User: A valine on a strand, set among charged loops and a neighbouring helix, marks this site on a DUF4174 domain-containing protein from Algoriphagus sanaruensis. The binder is a nanobody, and both chains are numbered sequentially.

Target: MIWMLFLLLVSFQETPQKPKDLVWKYRILIIQGRNEPKLFEETLKAEIEERKLALFWFSEGKLEKTIYPKRIDEASFLSLIEKKERWILIGLDGGKKAVGVEDPDFETLKKIIDSMPMRRLERSRNG

Starting binder: DVQLQASGGGSVQAGGSLRLSCVASQNISTFKVMGWYRQVPGSQRERVALIIGEYIVYAGSVEGRFTISRDNAKNSIYLQMNNLKPEDSAVYYCRAYKDDVYWGQGTQVTVSS

In silico complex, binder last:
């Protein structure tokens, strides 16, 4: 009985998410390239989560690392980033906000995110 | 097939100011990233200031002293450099990303103490 309910819950959560499913829940950072970005360090995790930032690192077209709890439709996320772009940042509204062609660094991303109107609202509610 | 032409370099004493200009051959409203890099001989080019979409980012060493801006009507971006220091001496390059990465020619900035 209980393990059948568990199997149903796991099956119900298997539907791959698309970028639209994250709208108004997460900002999205898509990173592509062979070299791992310096964003998966434990020291950054709290600041990334505070900013509602979901991270997806693709290497050679495959998702290698993520900070997001659910399965995704990888092709739909990859379709958001151009071949020559190293990273793209999607805002809470689902809009493309920024791209880069060099390795992402968290201080640059932090400055961009912290300048967003919705980020200021998040901080004022908590502060 | 974007051409970028940087100008406005020169020699100044420490504490002085310079304004760099970069004129693009295409409408800069279509650029996703644009900004300034600098290079001293024997080192790699380093990022100075970028306009990324609506957002502006500075290197820590120039924040508060340098201001990047753009004028879409003139297809130009600018770097206002105030309170210049000898360590700001470098060749300054403008760079843009649209569908590919494009670099301008360098303009020399020399700051004497």
């Amino acid at each position: 009985m209980i393990w059948m309910l568990f199997l149903l819950l796991v099956s119900f959560q298997e539907t791959p998410q698309k970028p639209k499913d994250l709208v108004w829940k997460y900002r999205i950072l898509i990173i592509q390239g062979r070299n791992e970005p310096k964003l998966f360090e434990e020291t950054l995790k709290a600041e990334i989560e505070e900013r509602k930032l979901a991270l997806f690192w693709f290497s050679e077209g495959k998702l290698e690392k993520t900070i997001y709890p659910k399965r995704i439709d990888e092709a739909s996320f990859l379709s958001l980033i151009e071949k020559k772009e190293r990273w793209i940042l999607i805002g809470l509204d689902g809009g493309k906000k920024a791209v880069g062609v060099e390795d992402p660094d968290f201080e640059t991303l932090k400055k961009i995110i912290d300048s967003m109107p919705m980020r200021r609202l998040e901080r004022s509610r908590n502060g | 097939d974007v051409q970028l032409q940087a100008s406005g370099g020169g020699s100044v004493q420490a504490g002085g100011s310079l304004r760099l200009s970069c004129v693009a051959s295409q409408n800069i409203s279509t650029f996703k990233v644009m900004g300034w890099y600098r290079q001293v001989p024997g080192s790699q080019r380093e990022r100075v200031a970028l306009i990324i979409g609506e957002y502006i980012v500075y290197a820590g060493s120039v924040e508060g002293r340098f201001t990047i801006s753009r004028d879409n009507a003139k297809n130009s971006i600018y770097l206002q450099m105030n309170n210049l220091k000898p360590e700001d001496s470098a060749v300054y390059y403008c760079r843009a990303y649209k569908d590919d990465v494009y670099w301008g020619q360098g303009t020399q900035v020399t700051v004497s103490s």

How do they meet?

Reply: Nothing here has been made or tested, so all structures and outcomes are predictions. That valine, target Val99, touches binder Lys32 and Val33 in CDR1 and Tyr97 in CDR3. Binder Tyr55 in CDR2 lies against a patch formed by target Lys97, Ile112 and Met116. The framework contributes too: binder Tyr37 hydrogen-bonds to target Glu102, while binder Arg47 and Glu63 pair with target Asp105 and Lys111.

User: Each trial changes the parent sequence, the best binder so far. Tell me if V57I compromises binding.

Reply: No, predicted binding is intact and about the same. Binder Val57 in CDR2 rests against Thr108 on the target helix. The longer isoleucine also reaches target Lys111, without clear benefit, so the parent sequence stays.

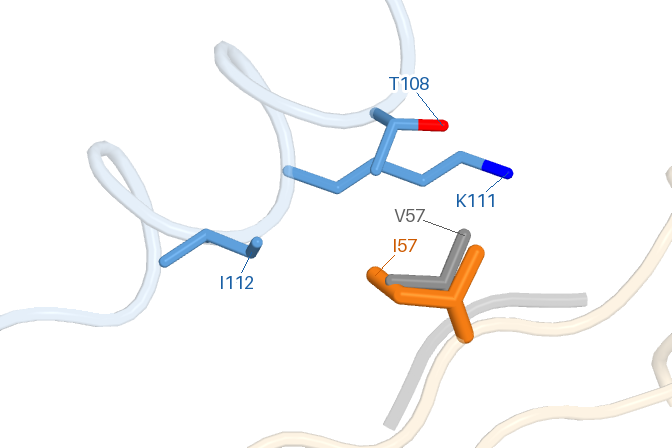
V57I beside target Thr108, Lys111 and Ile112, with the old side chain gray, the new one orange and target residues blue. These views use one predicted model apiece and draw its polar contacts as dashes; only those that persist from model to model count as bonds in the text.

User: State how K32R with D100E alters the interaction.

Reply: The predicted interaction is greatly diminished, and the pair is dropped. Binder Lys32 forms a salt bridge with target Glu85, and Asp100 in CDR3 forms one with target Lys84. The variant cannot be placed reliably. Both charges survive, so side-chain length or shape may matter, though neither change can be singled out.

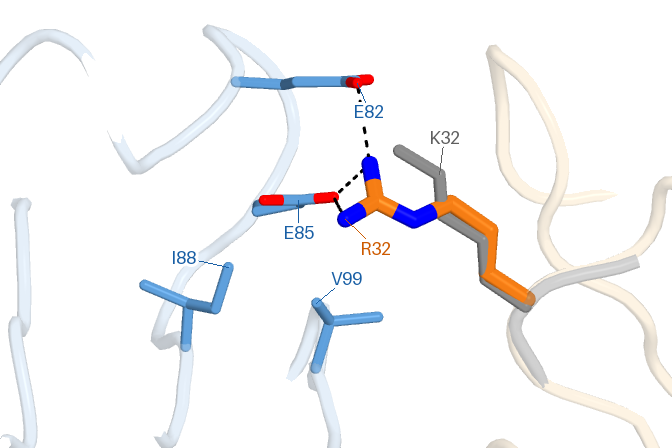
K32R near target Glu82, Glu85, Ile88 and Val99.

User: State whether Y97S with D100E is favourable or unfavourable.

Reply: Strongly unfavourable in the prediction, so it is discarded. Binder Tyr97 hydrogen-bonds to target Glu85 and covers target Val99 and Val101. Serine is probably too small to do the same, but no dependable pose emerges, and lengthening the partner of target Lys84 may contribute.

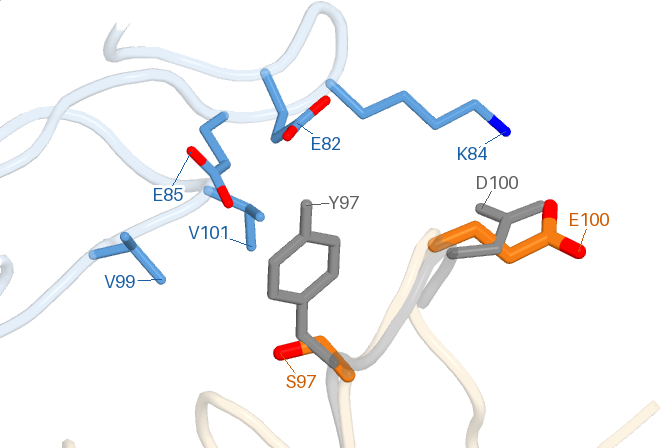
Y97S and D100E laid onto the earlier pose, near target Lys84, Glu85, Val99 and Val101.

User: Tell me if K32N with Y55I compromises binding.

Reply: Yes, predicted binding is badly compromised, and the parent sequence stands. The binder's position becomes uncertain. Asparagine removes the charge that pairs with target Glu85, while isoleucine removes the flat ring against target Ile112 and Met116. Either loss could be responsible.

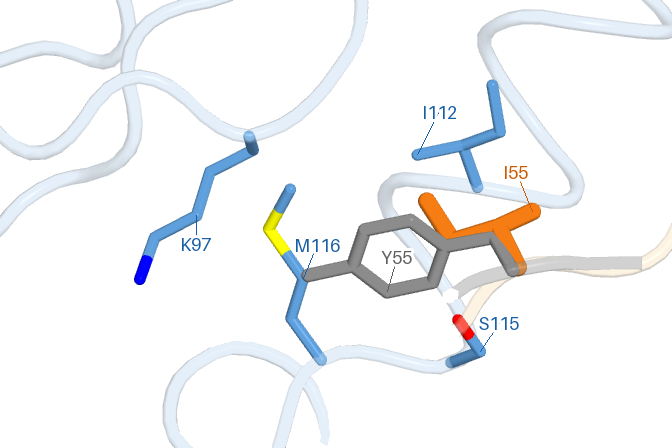
Y55I laid onto the earlier pose, near target Lys97, Ile112, Ser115 and Met116.

User: How does Y97H alter the interaction?

Reply: It is predicted to weaken it sharply, and is not kept. No trustworthy binding arrangement remains. Histidine retains a ring, but a smaller, more polar one, which probably makes a poor cover for the two target valines that tyrosine touches.

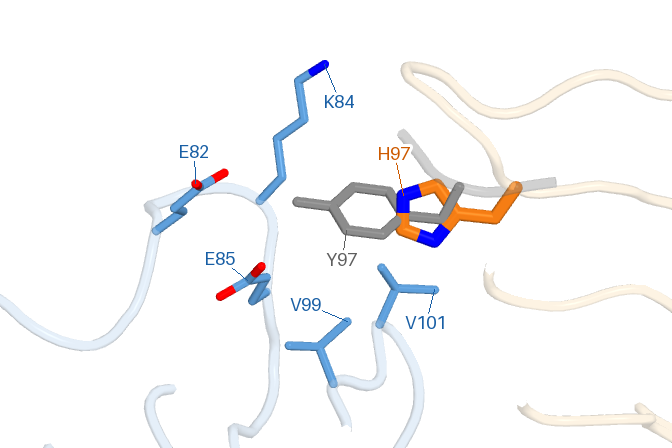
Y97H near target Glu85, Val99 and Val101.

User: Is D99Y favourable or unfavourable?

Reply: Very unfavourable by prediction, so aspartate stays. Binder Asp99 in CDR3 only grazes target Lys84, yet the tyrosine variant has no reliable placement. The contacts do not explain this; an effect on loop shape or charge is possible.

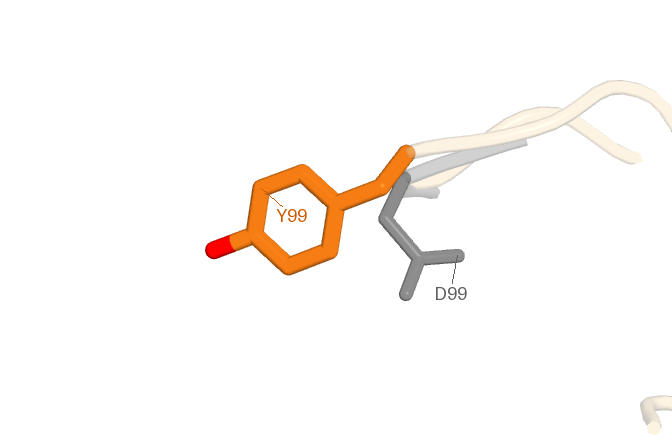
D99Y, with no target residue close enough to be drawn.

User: Tell me if Y55W with V57I compromises binding.

Reply: No, predicted binding is about level, and the parent sequence is retained. The binder docks differently, however. Its Trp55 leaves the original patch for target Gln32, Leu78 and Lys83, and its Ile57 meets target Gly61 instead of Thr108. Since V57I alone stays at the original site, the bulky tryptophan probably prompts the move.

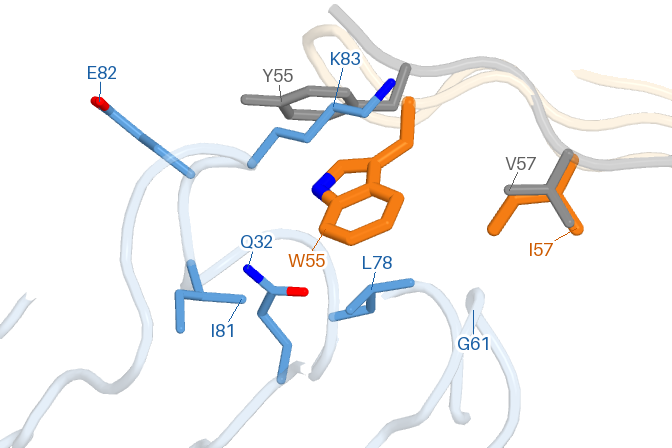
Y55W and V57I with the old binder laid onto the new pose, near target Gln32, Gly61, Leu78 and Lys83.

User: State how Y55F alters the interaction.

Reply: The predicted interaction is enhanced, and this becomes the parent sequence. Binder Phe55 touches the same target Lys97, Ile112 and Met116 as tyrosine. Only the hydroxyl is gone, which suggests that a wholly nonpolar ring better suits these hydrophobic side chains and the hydrocarbon stem of the lysine.

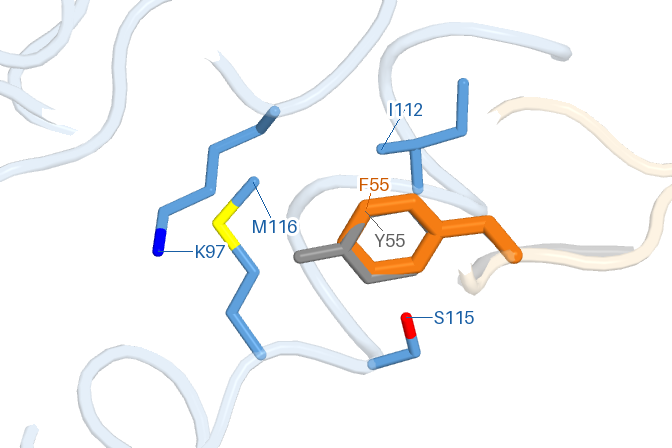
Y55F against target Lys97, Ile112 and Met116.

User: State whether K32R with Y97M is favourable or unfavourable.

Reply: The prediction is strongly unfavourable, and neither is adopted. The complex has no convincing pose. Methionine is hydrophobic but lacks tyrosine's flat face for the target valines, and arginine alters the group meeting target Glu85. Their separate effects are unknown.

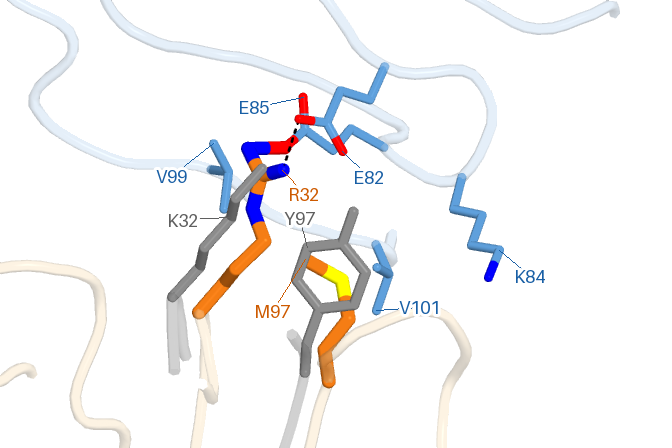
Y97M and K32R near target Glu82, Glu85, Val99 and Val101.

User: Does S29E with V57I compromise binding?

Reply: No, binding is expected to be much the same, leaving the parent sequence in place. Binder position 29 in CDR1 makes no lasting target contact as serine or glutamate. Binder Ile57 rests on target Thr108 just as valine does.

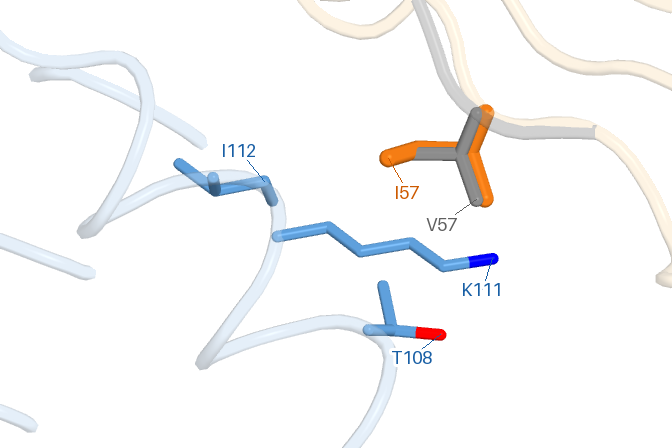
V57I beside target Thr108, Lys111 and Ile112.

User: How does V33Q alter the interaction?

Reply: It leaves predicted binding essentially unaltered, so the parent sequence holds. Binder Val33 leans against target Val99, whereas glutamine hydrogen-bonds to that residue's backbone. Binder Asp100 also loses its close packing with target Lys84, and the gain and losses may cancel.

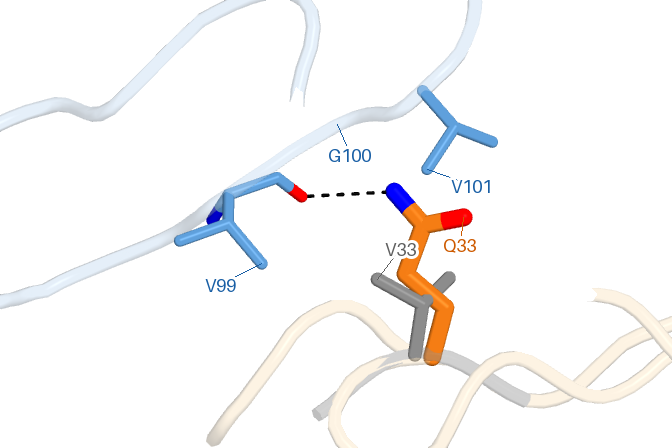
V33Q beside target Val99, Gly100 and Val101.

User: Is V33Q with Y97F favourable or unfavourable?

Reply: Favourable in the prediction, and both enter the parent sequence. Binder Gln33 again bonds to the target Val99 backbone. Binder Phe97 gives up the hydrogen bond to target Glu85, but still touches it and both valines, and adds target Lys84. Binder Lys32 gains a salt bridge to target Glu82, while Asp100 again loses packing with target Lys84.

Because V33Q alone is neutral, Y97F appears to make the difference, at least alongside glutamine. The nonpolar ring seems to matter more than the hydroxyl.

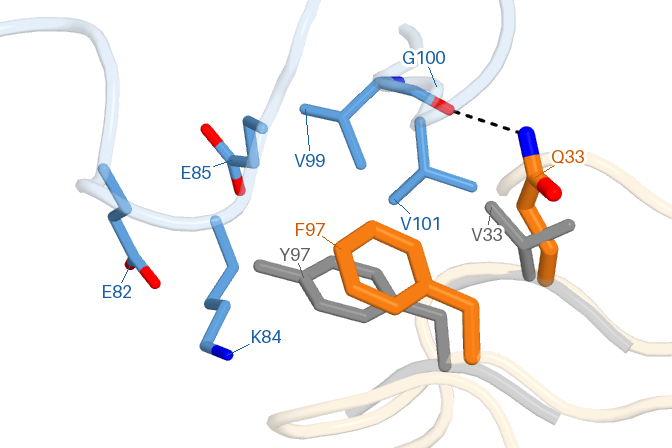
Y97F and V33Q near target Glu82, Lys84, Glu85, Val99 and Val101.

User: Tell me if D99H with V101F compromises binding.

Reply: Yes, predicted binding suffers heavily, and the pair is dropped. Binder His99 gains a hydrogen bond to target Glu82, binder Phe101 touches target Val101 as valine did, and binder Asp100 regains packing with target Lys84. But binder Tyr37 loses packing with target Glu102, and binder Tyr58 loses its backbone hydrogen bond to target Lys111. The larger CDR3 residues may shift the binder at the expense of these contacts.

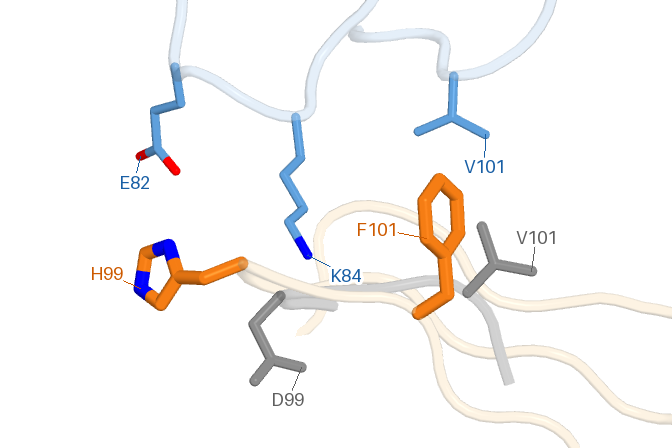
D99H and V101F near target Glu82, Lys84 and Val101.

User: State how R95I alters the interaction.

Reply: The predicted interaction is much diminished, so arginine stays. Binder Arg95 in CDR3 forms a salt bridge with target Glu102 in the starting design, but in the parent sequence it only brushes that residue and target Val101. Isoleucine makes no sustained contact. So small a loss hardly explains the result; arginine may offer longer-range attraction or support the loop.

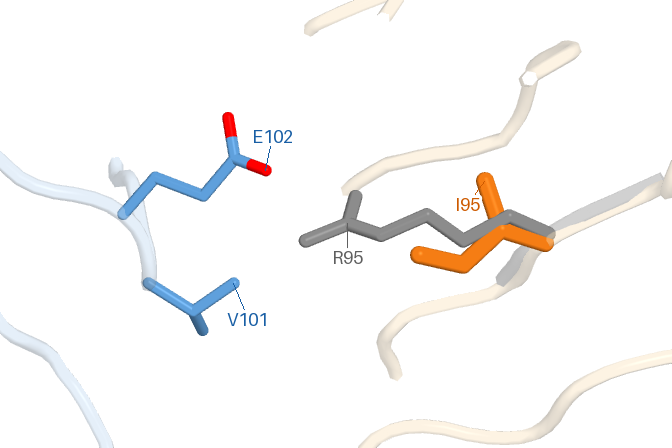
R95I near target Val101 and Glu102.

User: State whether V57T is favourable or unfavourable.

Reply: Unfavourable, as modelled, and valine is kept. Binder Thr57 still touches target Thr108, but neighbouring binder Tyr58 loses its backbone hydrogen bond to target Lys111. Threonine resembles valine in shape and isoleucine is tolerated, so added polarity is the likely problem.

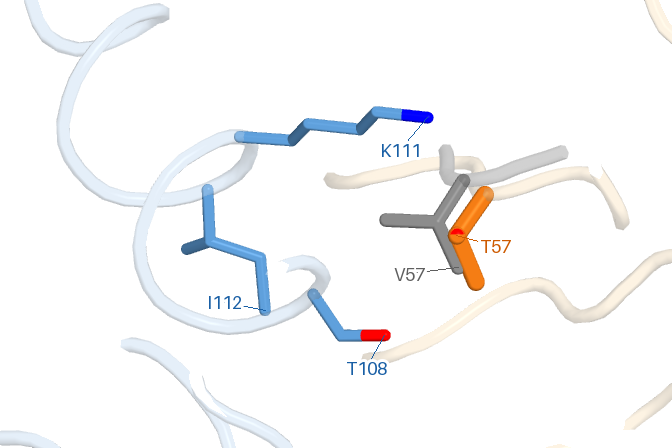
V57T beside target Thr108, Lys111 and Ile112.

User: Tell me if K32L compromises binding.

Reply: Yes, the predicted loss is large, and lysine stays. Binder Lys32 bridges target Glu82 and Glu85 while touching target Val99. With leucine, no reliable pose is found. It offers hydrocarbon for the valine but nothing for the acids, suggesting that the positive charge is important.

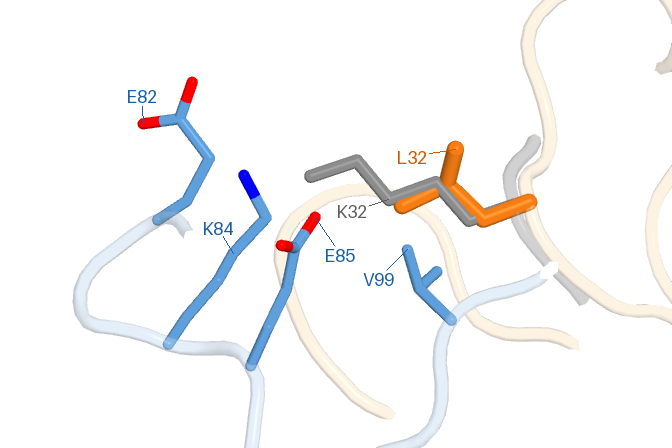
K32L near target Glu82, Glu85 and Val99.

User: Which design is best overall?

Reply: The one carrying V33Q, Y55F and Y97F. It is predicted to bind far better than the starting binder, with moderate confidence in its interface.

Final binder: DVQLQASGGGSVQAGGSLRLSCVASQNISTFKQMGWYRQVPGSQRERVALIIGEFIVYAGSVEGRFTISRDNAKNSIYLQMNNLKPEDSAVYYCRAFKDDVYWGQGTQVTVSS

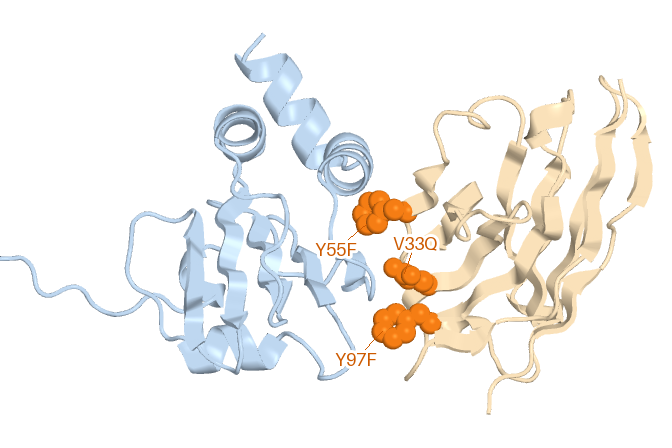
The final complex, with the target pale blue, the binder pale orange and the side chains that differ from the start as orange spheres.

User: What does this target want from a binder?

Reply: The predictions favour two phenylalanines: one at binder position 55 against target Lys97, Ile112 and Met116, and one at 97 over target Val99 and Val101. They favour lysine at binder position 32 for target Glu82 and Glu85, and valine or isoleucine at 57 against target Thr108. Binder position 33 accepts valine or a glutamine that reaches the target backbone.

Around these, the best model keeps binder Tyr37 with target Glu102, Arg47 with target Asp105, Asp100 with target Lys84, and both Glu63 and the Tyr58 backbone with target Lys111.

The predictions argue against histidine at binder position 97, leucine at 32 and threonine at 57, and tryptophan at 55 risks a different pose. They also favour leaving binder Arg95 and Asp99 alone, since even these lightly contacting residues prove costly to replace with the side chains tried.